# Side-chain replacements in a nanobody against a Rap1a domain protein

The nanobody covers a largely nonpolar helical surface and a neighbouring loop on its target, a Rap1a immunity protein domain-containing protein from an unclassified Pseudomonas. All structures and binding changes described here are computed predictions, not measurements.

Target sequence: MKAWTIGTGLLIFAVSGNALAMDGNGLLKACQGAVRFSDTRVMDDEFSSGYCFGVLQTVGEMMVVINPILKPEKQVCAPKGMTNEQAARITVKYLKENPSKLHQDGSSLVVFALLDSYPCMPNH

Starting nanobody: QVQLVESGGGLVQAGGSLRLSCAASGSIYRFSYMGWYRQAPGKQREVVATSVLGGFTIYADSVKGRFTISRDNDKNTVDLQMNNLKPEDTADYYCRAERREYDWNYIGYWGQGTQVTVSS

Co-folded model of the target and the binder:
């Protein structure tokens, strides 16, 4: 169990693999919906597509804060011009290639997917 | 044009306190992130404390319990209260702010810095 200490002292977050939090399985389904919309321009699952893009946006904003304090080999160097659509495609690819990790927290898996594609230190 | 202006640095005795302040001028933006970095002579610049728009904060381990970051989103200011200062806290302190341009594209701004010297 890992806990984040919020500097205001109000909340400590514990990460759990329990079914009530969206994990990699839920994220995969949601982001597949977002990619289908991007490919076909047909919104056939508004909730899943909105959830996928919402998670990606939130992770992106948190990476601004978290990335500088990570060890260099865990830092993500996203390219200039990267869109949420591109991030969704990267996330789907990573999740499909890593079924053994799908029980893990969805937001963490987005970070791992981006690290897999855009490490600041290639070959690590 | 955005300018970040730091103030509050100076000379202080070990165990003392200082409060740094940073104001963003010329900005119509609410920044995703405002925070403080420091750079001691001969060392790399390191993060000290950060605050995101929603109030979440992160501190370097070396300053936890001694430093407190606070942010006023309406004034676009970020302050760093530094208590129980130690000689190893001696450095140039820099304000940083970042805003989202679109999607995964962010623009960052640096202040000119303010010197903090902690004497024994």
């Amino acid at each position: 169990m890992k806990a984040w200490t919020i500097g205001t002292g109000l909340l400590i977050f514990a990460v759990s693999g329990n079914a009530l939090a969206m994990d990699g399985n839920g994220l995969l389904k949601a982001c597949q919906g977002a990619v289908r919309f991007s490919d076909t321009r047909v919104m056939d699952d508004e909730f899943s597509s909105g959830y996928c893009f919402g998670v990606l946006q939130t992770v992106g904003e948190m990476m601004v804060v978290i990335n500088p304090i990570l060890k260099p080999e865990k830092q993500v160097c996203a390219p200039k011009g990267m869109t949420n659509e591109q991030a969704a495609r990267i996330t789907v690819k990573y999740l499909k290639e890593n079924p053994s990790k799908l029980h893990q927290d969805g937001s963490s898996l987005v970070v791992f997917a981006l690290l897999d594609s855009y490490p600041c230190m290639p070959n690590h | 044009q955005v300018q970040l202006v730091e103030s509050g640095g100076g000379l202080v005795q070990a165990g003392g306190s200082l409060r740094l302040s940073c104001a963003a001028s010329g900005s119509i933006y609410r920044f995703s992130y405002m925070g403080w970095y420091r750079q001691a002579p001969g060392k790399q610049r390191e993060v000290v404390a950060t605050s995101v728009l929603g109030g979440f904060t992160i501190y370097a381990d070396s300053v936890k319990g001694r430093f407190t970051i606070s942010r006023d989103n309406d004034k676009n200011t970020v302050d760093l209260q530094m208590n129980n200062l130690k000689p190893e806290d001696t450095a140039d302190y820099y304000c940083r702010a970042e805003r989202r341009e679109y999607d995964w594209n962010y623009i960052g701004y640096w202040g000119q810095g303010t010197q903090v010297t902690v004497s024994s």

Numbering is sequential along each chain, not by an antibody scheme. Target residues are labelled as such, and all others belong to the binder. Each round modifies the template, the best design so far.

## 1. Y33→F and Y106→W

This pair can be called a winner for predicted binding, and it becomes the template. In CDR1, Y33 touches target V64, whereas F33 also reaches target V65. In CDR3, the larger W106 keeps its contact with target V64 and adds target G60. Removing a hydroxyl beside valines and laying a broad ring over a glycine both plausibly suit this nonpolar helix, but their contributions cannot be separated.

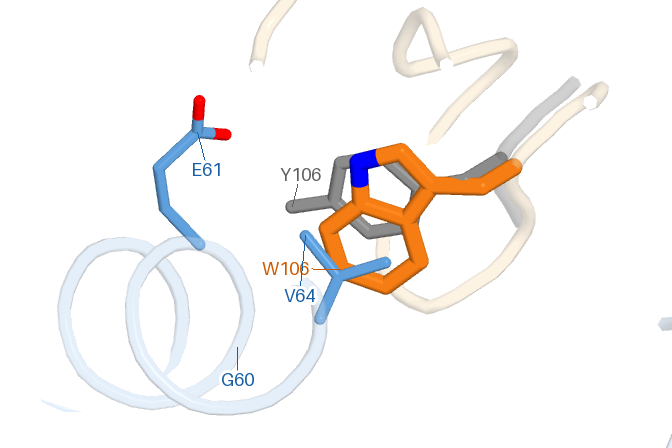
Y106→W, with the old side chain in gray, the new one in orange and target G60, E61 and V64 in blue. Here and below, any dashes link polar atoms that lie close in one sampled model; a bond that most other predictions lack is treated as absent in the text.

## 2. D103→E

The predicted effect of D103→E is to lower affinity, so the template stands. Like aspartate, glutamate at this CDR3 position rests against target T83 and N84 and hydrogen-bonds to the latter's backbone. The losses lie elsewhere, including the S32 hydrogen bond to target E61 and the W104 contact with target M63. The longer side chain may unsettle the loop in this background.

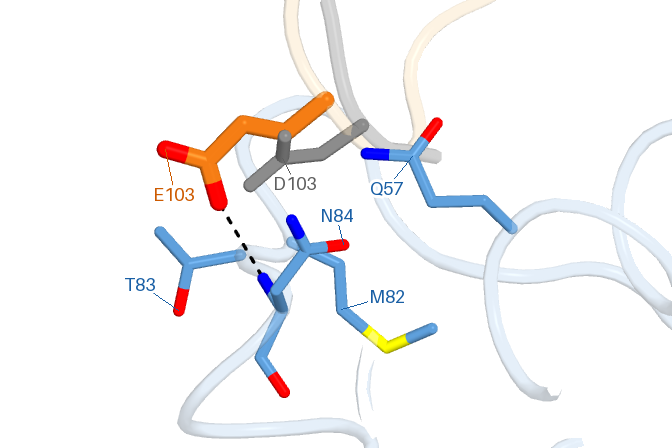
D103→E beside target Q57, M82, T83 and N84.

## 3. R100→K

Introduced into the template, R100→K is a neutral change for modelled binding and is not kept. R100, in CDR3, forms a salt bridge with target E61 and a hydrogen bond to the target Q57 backbone. Lysine gives up both and lies against target E61 and V64. New contacts from F33 and framework Y37 to target P68 may compensate.

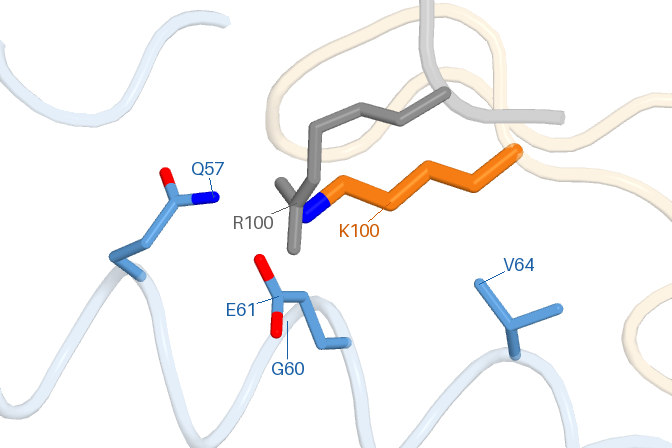
R100→K near target Q57, G60, E61 and V64.

## 4. R100→K, D103→E and N105→D

Together, these replacements strengthen predicted binding, and all are carried forward. K100 here preserves the salt bridge with target E61, and E103 adds a hydrogen bond to target N84. N105 bonds to the backbone of target G81 and M82; D105 keeps the former bond and meets target K80, a complementary charge.

Neither R100→K nor D103→E helps alone, so the gain presumably involves D105, either by itself or in concert with them.

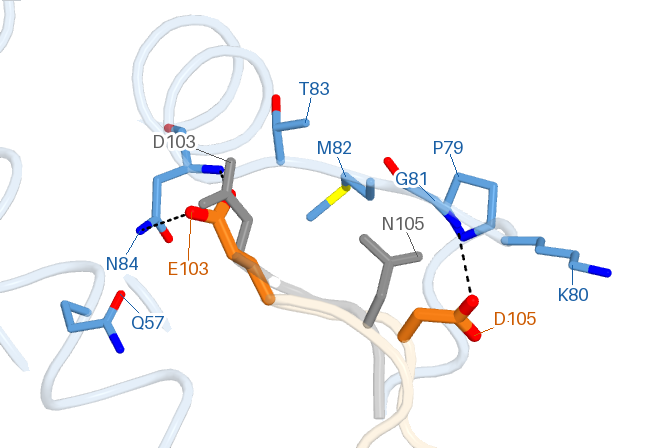
D103→E and N105→D along target residues P79 to N84.

## 5. I58→A, R99→H and Y102→R

This set is a loser for predicted binding by a wide margin and is discarded. In the template, I58 of CDR2 only grazes target I69, R99 only grazes target V64, and Y102 lies against target G81 and T83. The variant cannot be placed reliably on the target, so no new contacts are available to explain the loss.

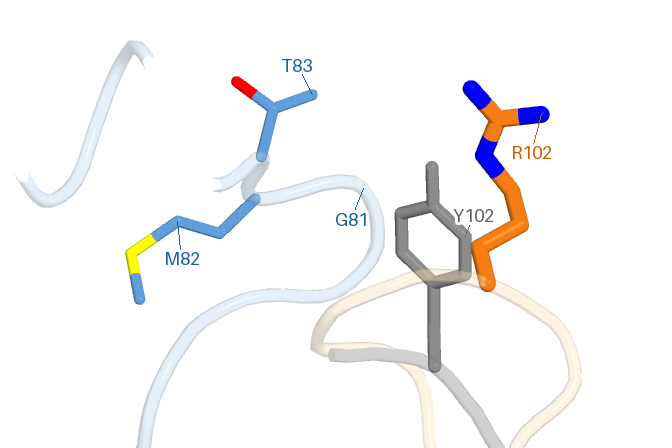
Y102→R with target G81, M82 and T83.

## 6. E103→A

The computed effect of E103→A is a large drop in affinity, and E103 stays. Glutamate contacts target T83 and hydrogen-bonds to both the backbone and side chain of target N84. Alanine has neither the reach nor a polar group, which may deprive CDR3 of an anchor in this template. That remains an inference, because the variant has no dependable modelled arrangement.

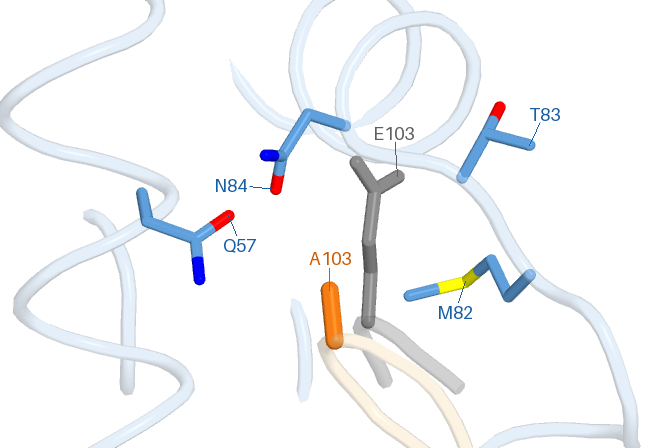
E103→A with target Q57, M82, T83 and N84.

## 7. R96→K and D105→W

Introduced together, these replacements are a setback for predicted binding and are dropped. At the base of CDR3, R96 rests on target P68, which the shorter lysine scarcely reaches. W105 still touches target K80 but lacks the negative charge and the hydrogen bond to target G81. Neighbouring W104 also loses its backbone bond with target M82, suggesting a poorer fit along the target loop.

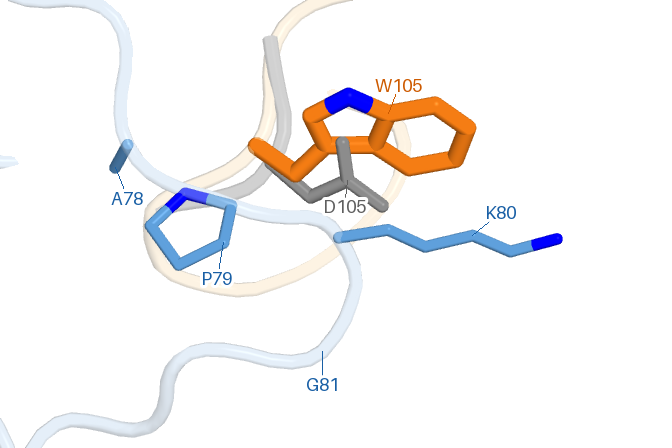
D105→W beside target A78, P79, K80 and G81.

## 8. S32→Y and D105→N

This pair greatly weakens modelled binding, leaving the template unchanged. In CDR1, Y32 trades the serine's contact with target V64 for packing and a hydrogen bond at target E61. N105 regains the bond to target M82 but leaves target K80. Meanwhile, F33 loses target P68 and I69, and Y37 loses its bond to target P68. The added hydrogen bonds apparently do not repay these losses.

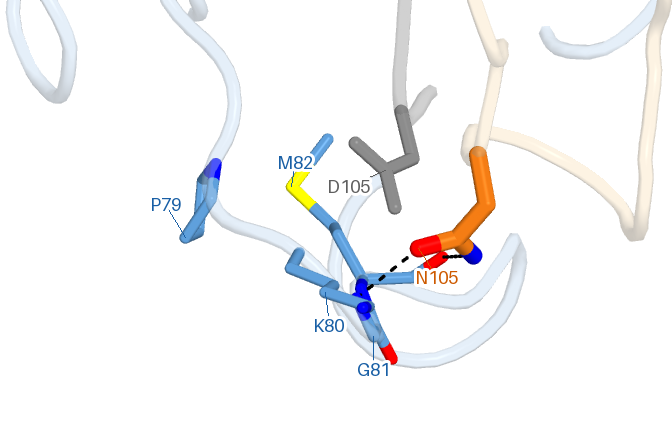
D105→N beside target P79, K80, G81 and M82.

## 9. E98→Y and D105→N

This combination counts as a loser for predicted binding and is not adopted. The binder shifts: where E98 in CDR3 touches target P68, Y98 lies on target V64 and V65 and bonds to the target E61 backbone. N105 keeps the bond to target G81 but again leaves target K80. That recurring loss suggests a role for the charge of D105, although neither round isolates it.

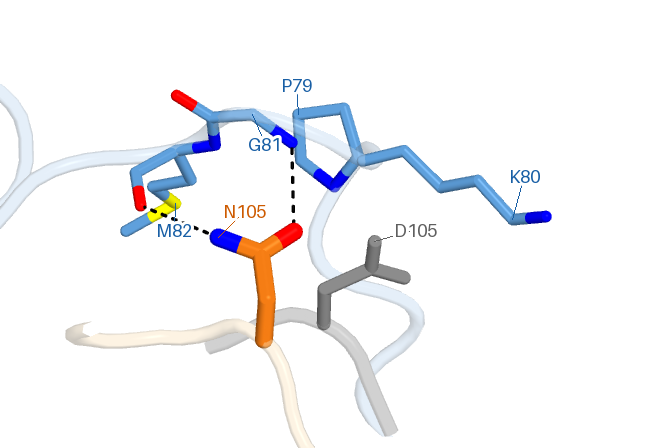
D105→N with target residues P79 to M82.

## 10. E98→K

The predicted effect of E98→K is to raise affinity, and the variant becomes the template. Position 98 moves from target P68 to target V64 as the binder resettles. F33 returns to target V64, while Y37 packs against target P68 and bonds to the target V65 backbone. Lysine forms no salt bridge, so the charge reversal probably acts by favoring this new seating.

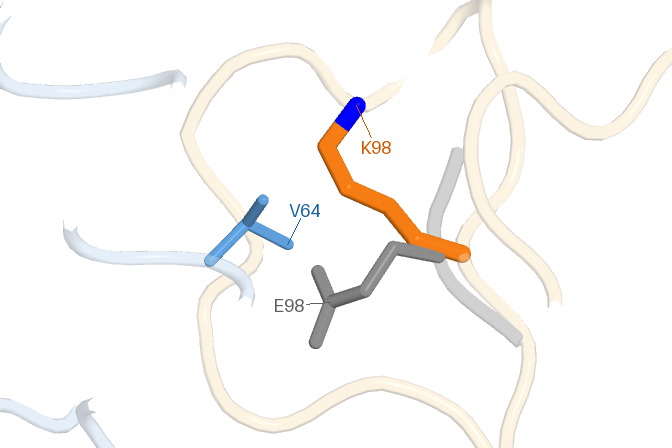
E98→K near target V64, with the old binder superimposed on the new pose.

## 11. Y59→W and R96→K

Introduced into the template, this pair is neutral for computed binding and is not retained. Y59 in CDR2 has no persistent partner, whereas W59 reaches target M62 and V65. K96 reproduces the arginine's bond to the target V64 backbone and its contact with target P68. W106 loses a hydrogen bond to target N67, which may offset the extra packing.

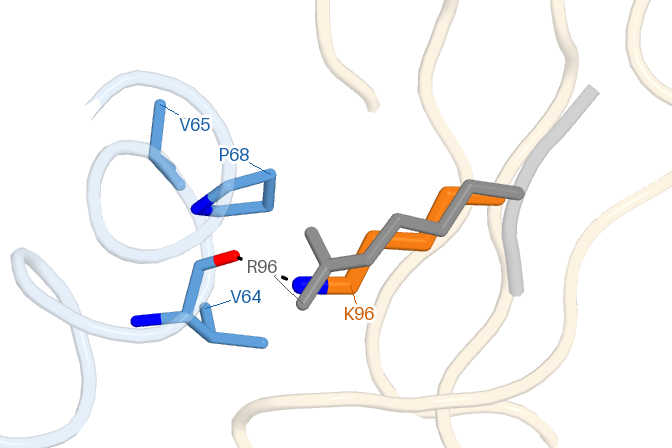
R96→K beside target V64, V65 and P68.

## 12. F33→L and I107→V

These replacements strengthen predicted binding, and both enter the template. L33 covers target V64 and V65 as phenylalanine does, and V107 in CDR3 retains the contact with target C77. Slightly smaller nonpolar side chains may fit more comfortably, but the unchanged contacts do not explain the gain.

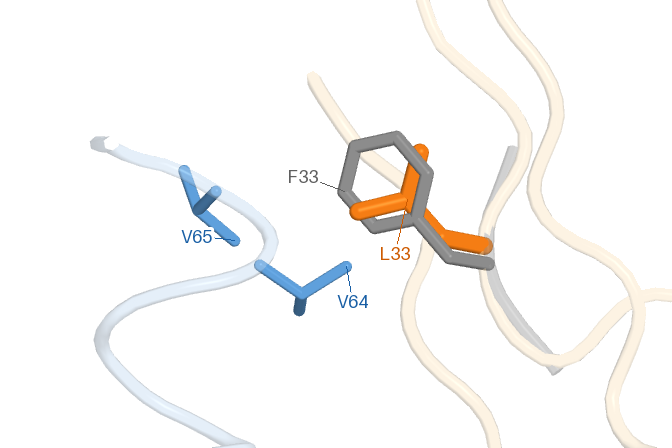
F33→L against target V64 and V65.

## 13. R96→K and Y102→K

This pair is a heavy loser for modelled binding and is set aside. K96 loses the arginine's hold on target V64 and P68, and K102 loses the tyrosine's contact with target K80. The binder shifts, and framework Y37 and V47 give up contacts with target V65. Because K96 is tolerated in round 11, repulsion between K102 and target K80 is a plausible, unproven cause.

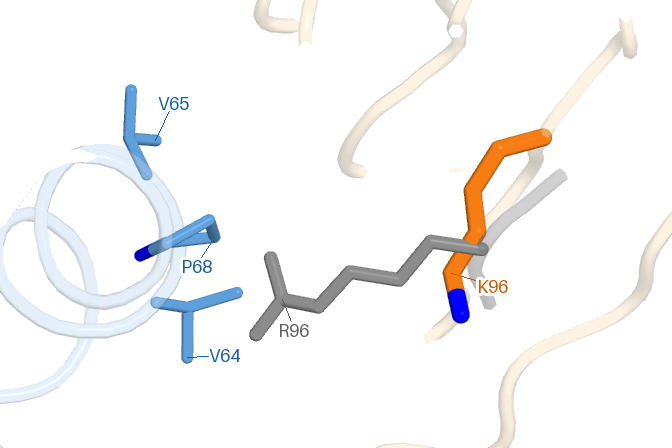
R96→K with target V64, V65 and P68.

## 14. L33→E, F56→T and Y109→V

The expected effect of this set is much lower affinity, so the template stands. L33 covers target V64 and V65, whereas E33 merely brushes the former. T56 loses a marginal contact with target M1, V109 no longer reaches target K80, and the binder shifts. A carboxylate facing valines is probably costly, though the loss of aromatic rings may also contribute.

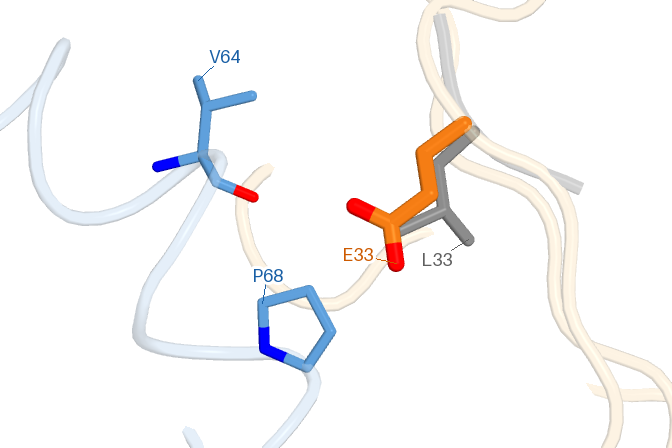
L33→E near target V64 and P68, with the old binder superimposed on the new pose.

## 15. D105→N and V107→E

Introduced together, these replacements are a major setback for predicted binding and are rejected. D105 forms a salt bridge with target K80 in this template, while neutral N105 hardly touches it. E107 abandons the valine's contact with target C77. Between them, W106 loses its bond to target N67 and its packing on target L114. Both removing a paired charge and adding one at a nonpolar contact could loosen this segment.

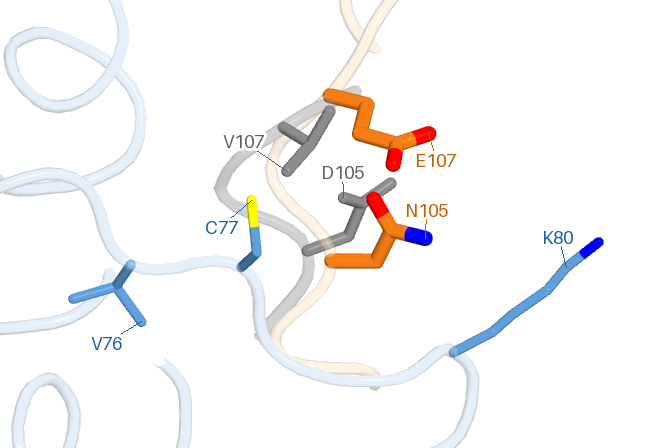
D105→N and V107→E beside target V76, C77 and K80.

## 16. K98→Y and Y102→K

This pair sharply weakens computed binding and is not kept. Y98 retains the contact with target V64 and adds a bond to its backbone, but K102 again fails to engage target K80. The binder shifts, breaking the D105 salt bridge and the R96 bond to target V64. The result is consistent with lysine being unsuitable at 102, without excluding harm from Y98.

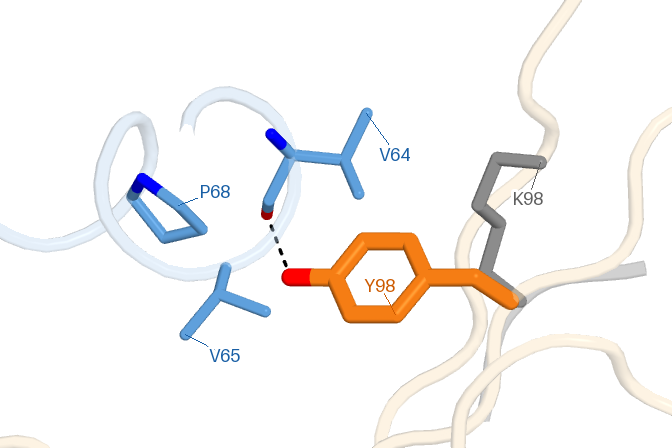
K98→Y near target V64, V65 and P68, with the old binder superimposed on the new pose.

## 17. K98→L

K98→L can be called a severe loser for predicted binding, and lysine stays. Leucine only skims target V64, against which lysine packs. The binder shifts and Y37 loses its contacts with target V65, P68 and I69, a change that a restored salt bridge between K100 and target E61 evidently cannot offset. Despite the nonpolar partner, lysine's length or charge seems to matter more than hydrophobicity here.

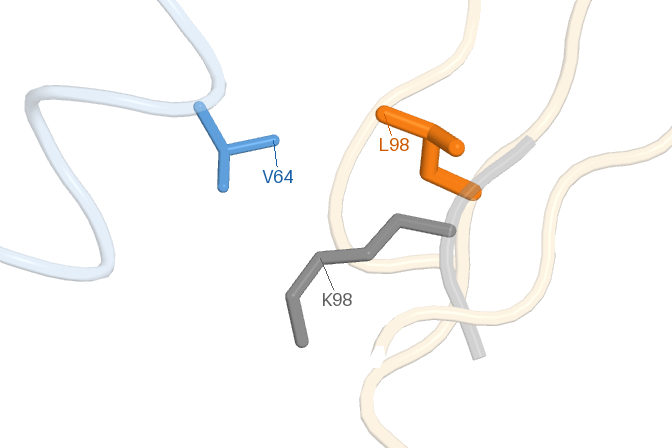
K98→L beside target V64.

## The final design and what the target favors

The best design is the template from round 12, which is predicted to bind far better than the starting nanobody and has a confidently modelled interface. It carries Y33→L, E98→K, R100→K, D103→E, N105→D, Y106→W and I107→V.

Final nanobody: QVQLVESGGGLVQAGGSLRLSCAASGSIYRFSLMGWYRQAPGKQREVVATSVLGGFTIYADSVKGRFTISRDNDKNTVDLQMNNLKPEDTADYYCRAKRKEYEWDWVGYWGQGTQVTVSS

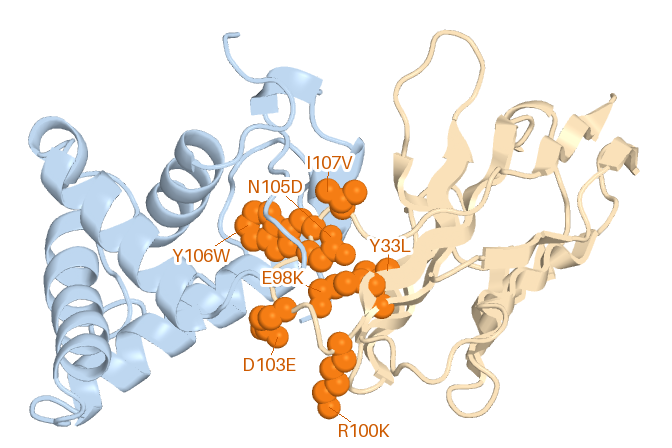
The final complex, with the target in pale blue, the binder in pale orange and side chains that differ from the start as orange spheres.

The predictions favor an interface built around two CDR3 tryptophans. W104, which is never replaced, sits among target L56, M82, T83, A87 and L114, while W106 spans target V59, G60, M63, V64, N67, V76 and L114. Modest nonpolar side chains suit position 33, over target V64 and V65, and position 107, on target C77. Y37, V47, R96 and W110 hold the helical stretch from target V64 to I69, in a seating best supported by lysine at 98. Around target K80, the favored arrangement is aspartate at 105 with tyrosines at 102 and 109.

The predictions argue against leucine at 98 and, in the template tested, alanine at 103. Less directly, since these changes come in combinations, they disfavor acids at 33 or 107, positive charge at 102, tyrosine at 98 and loss of the acid at 105. They also give little reward for new hydrogen bonds gained at the expense of established packing.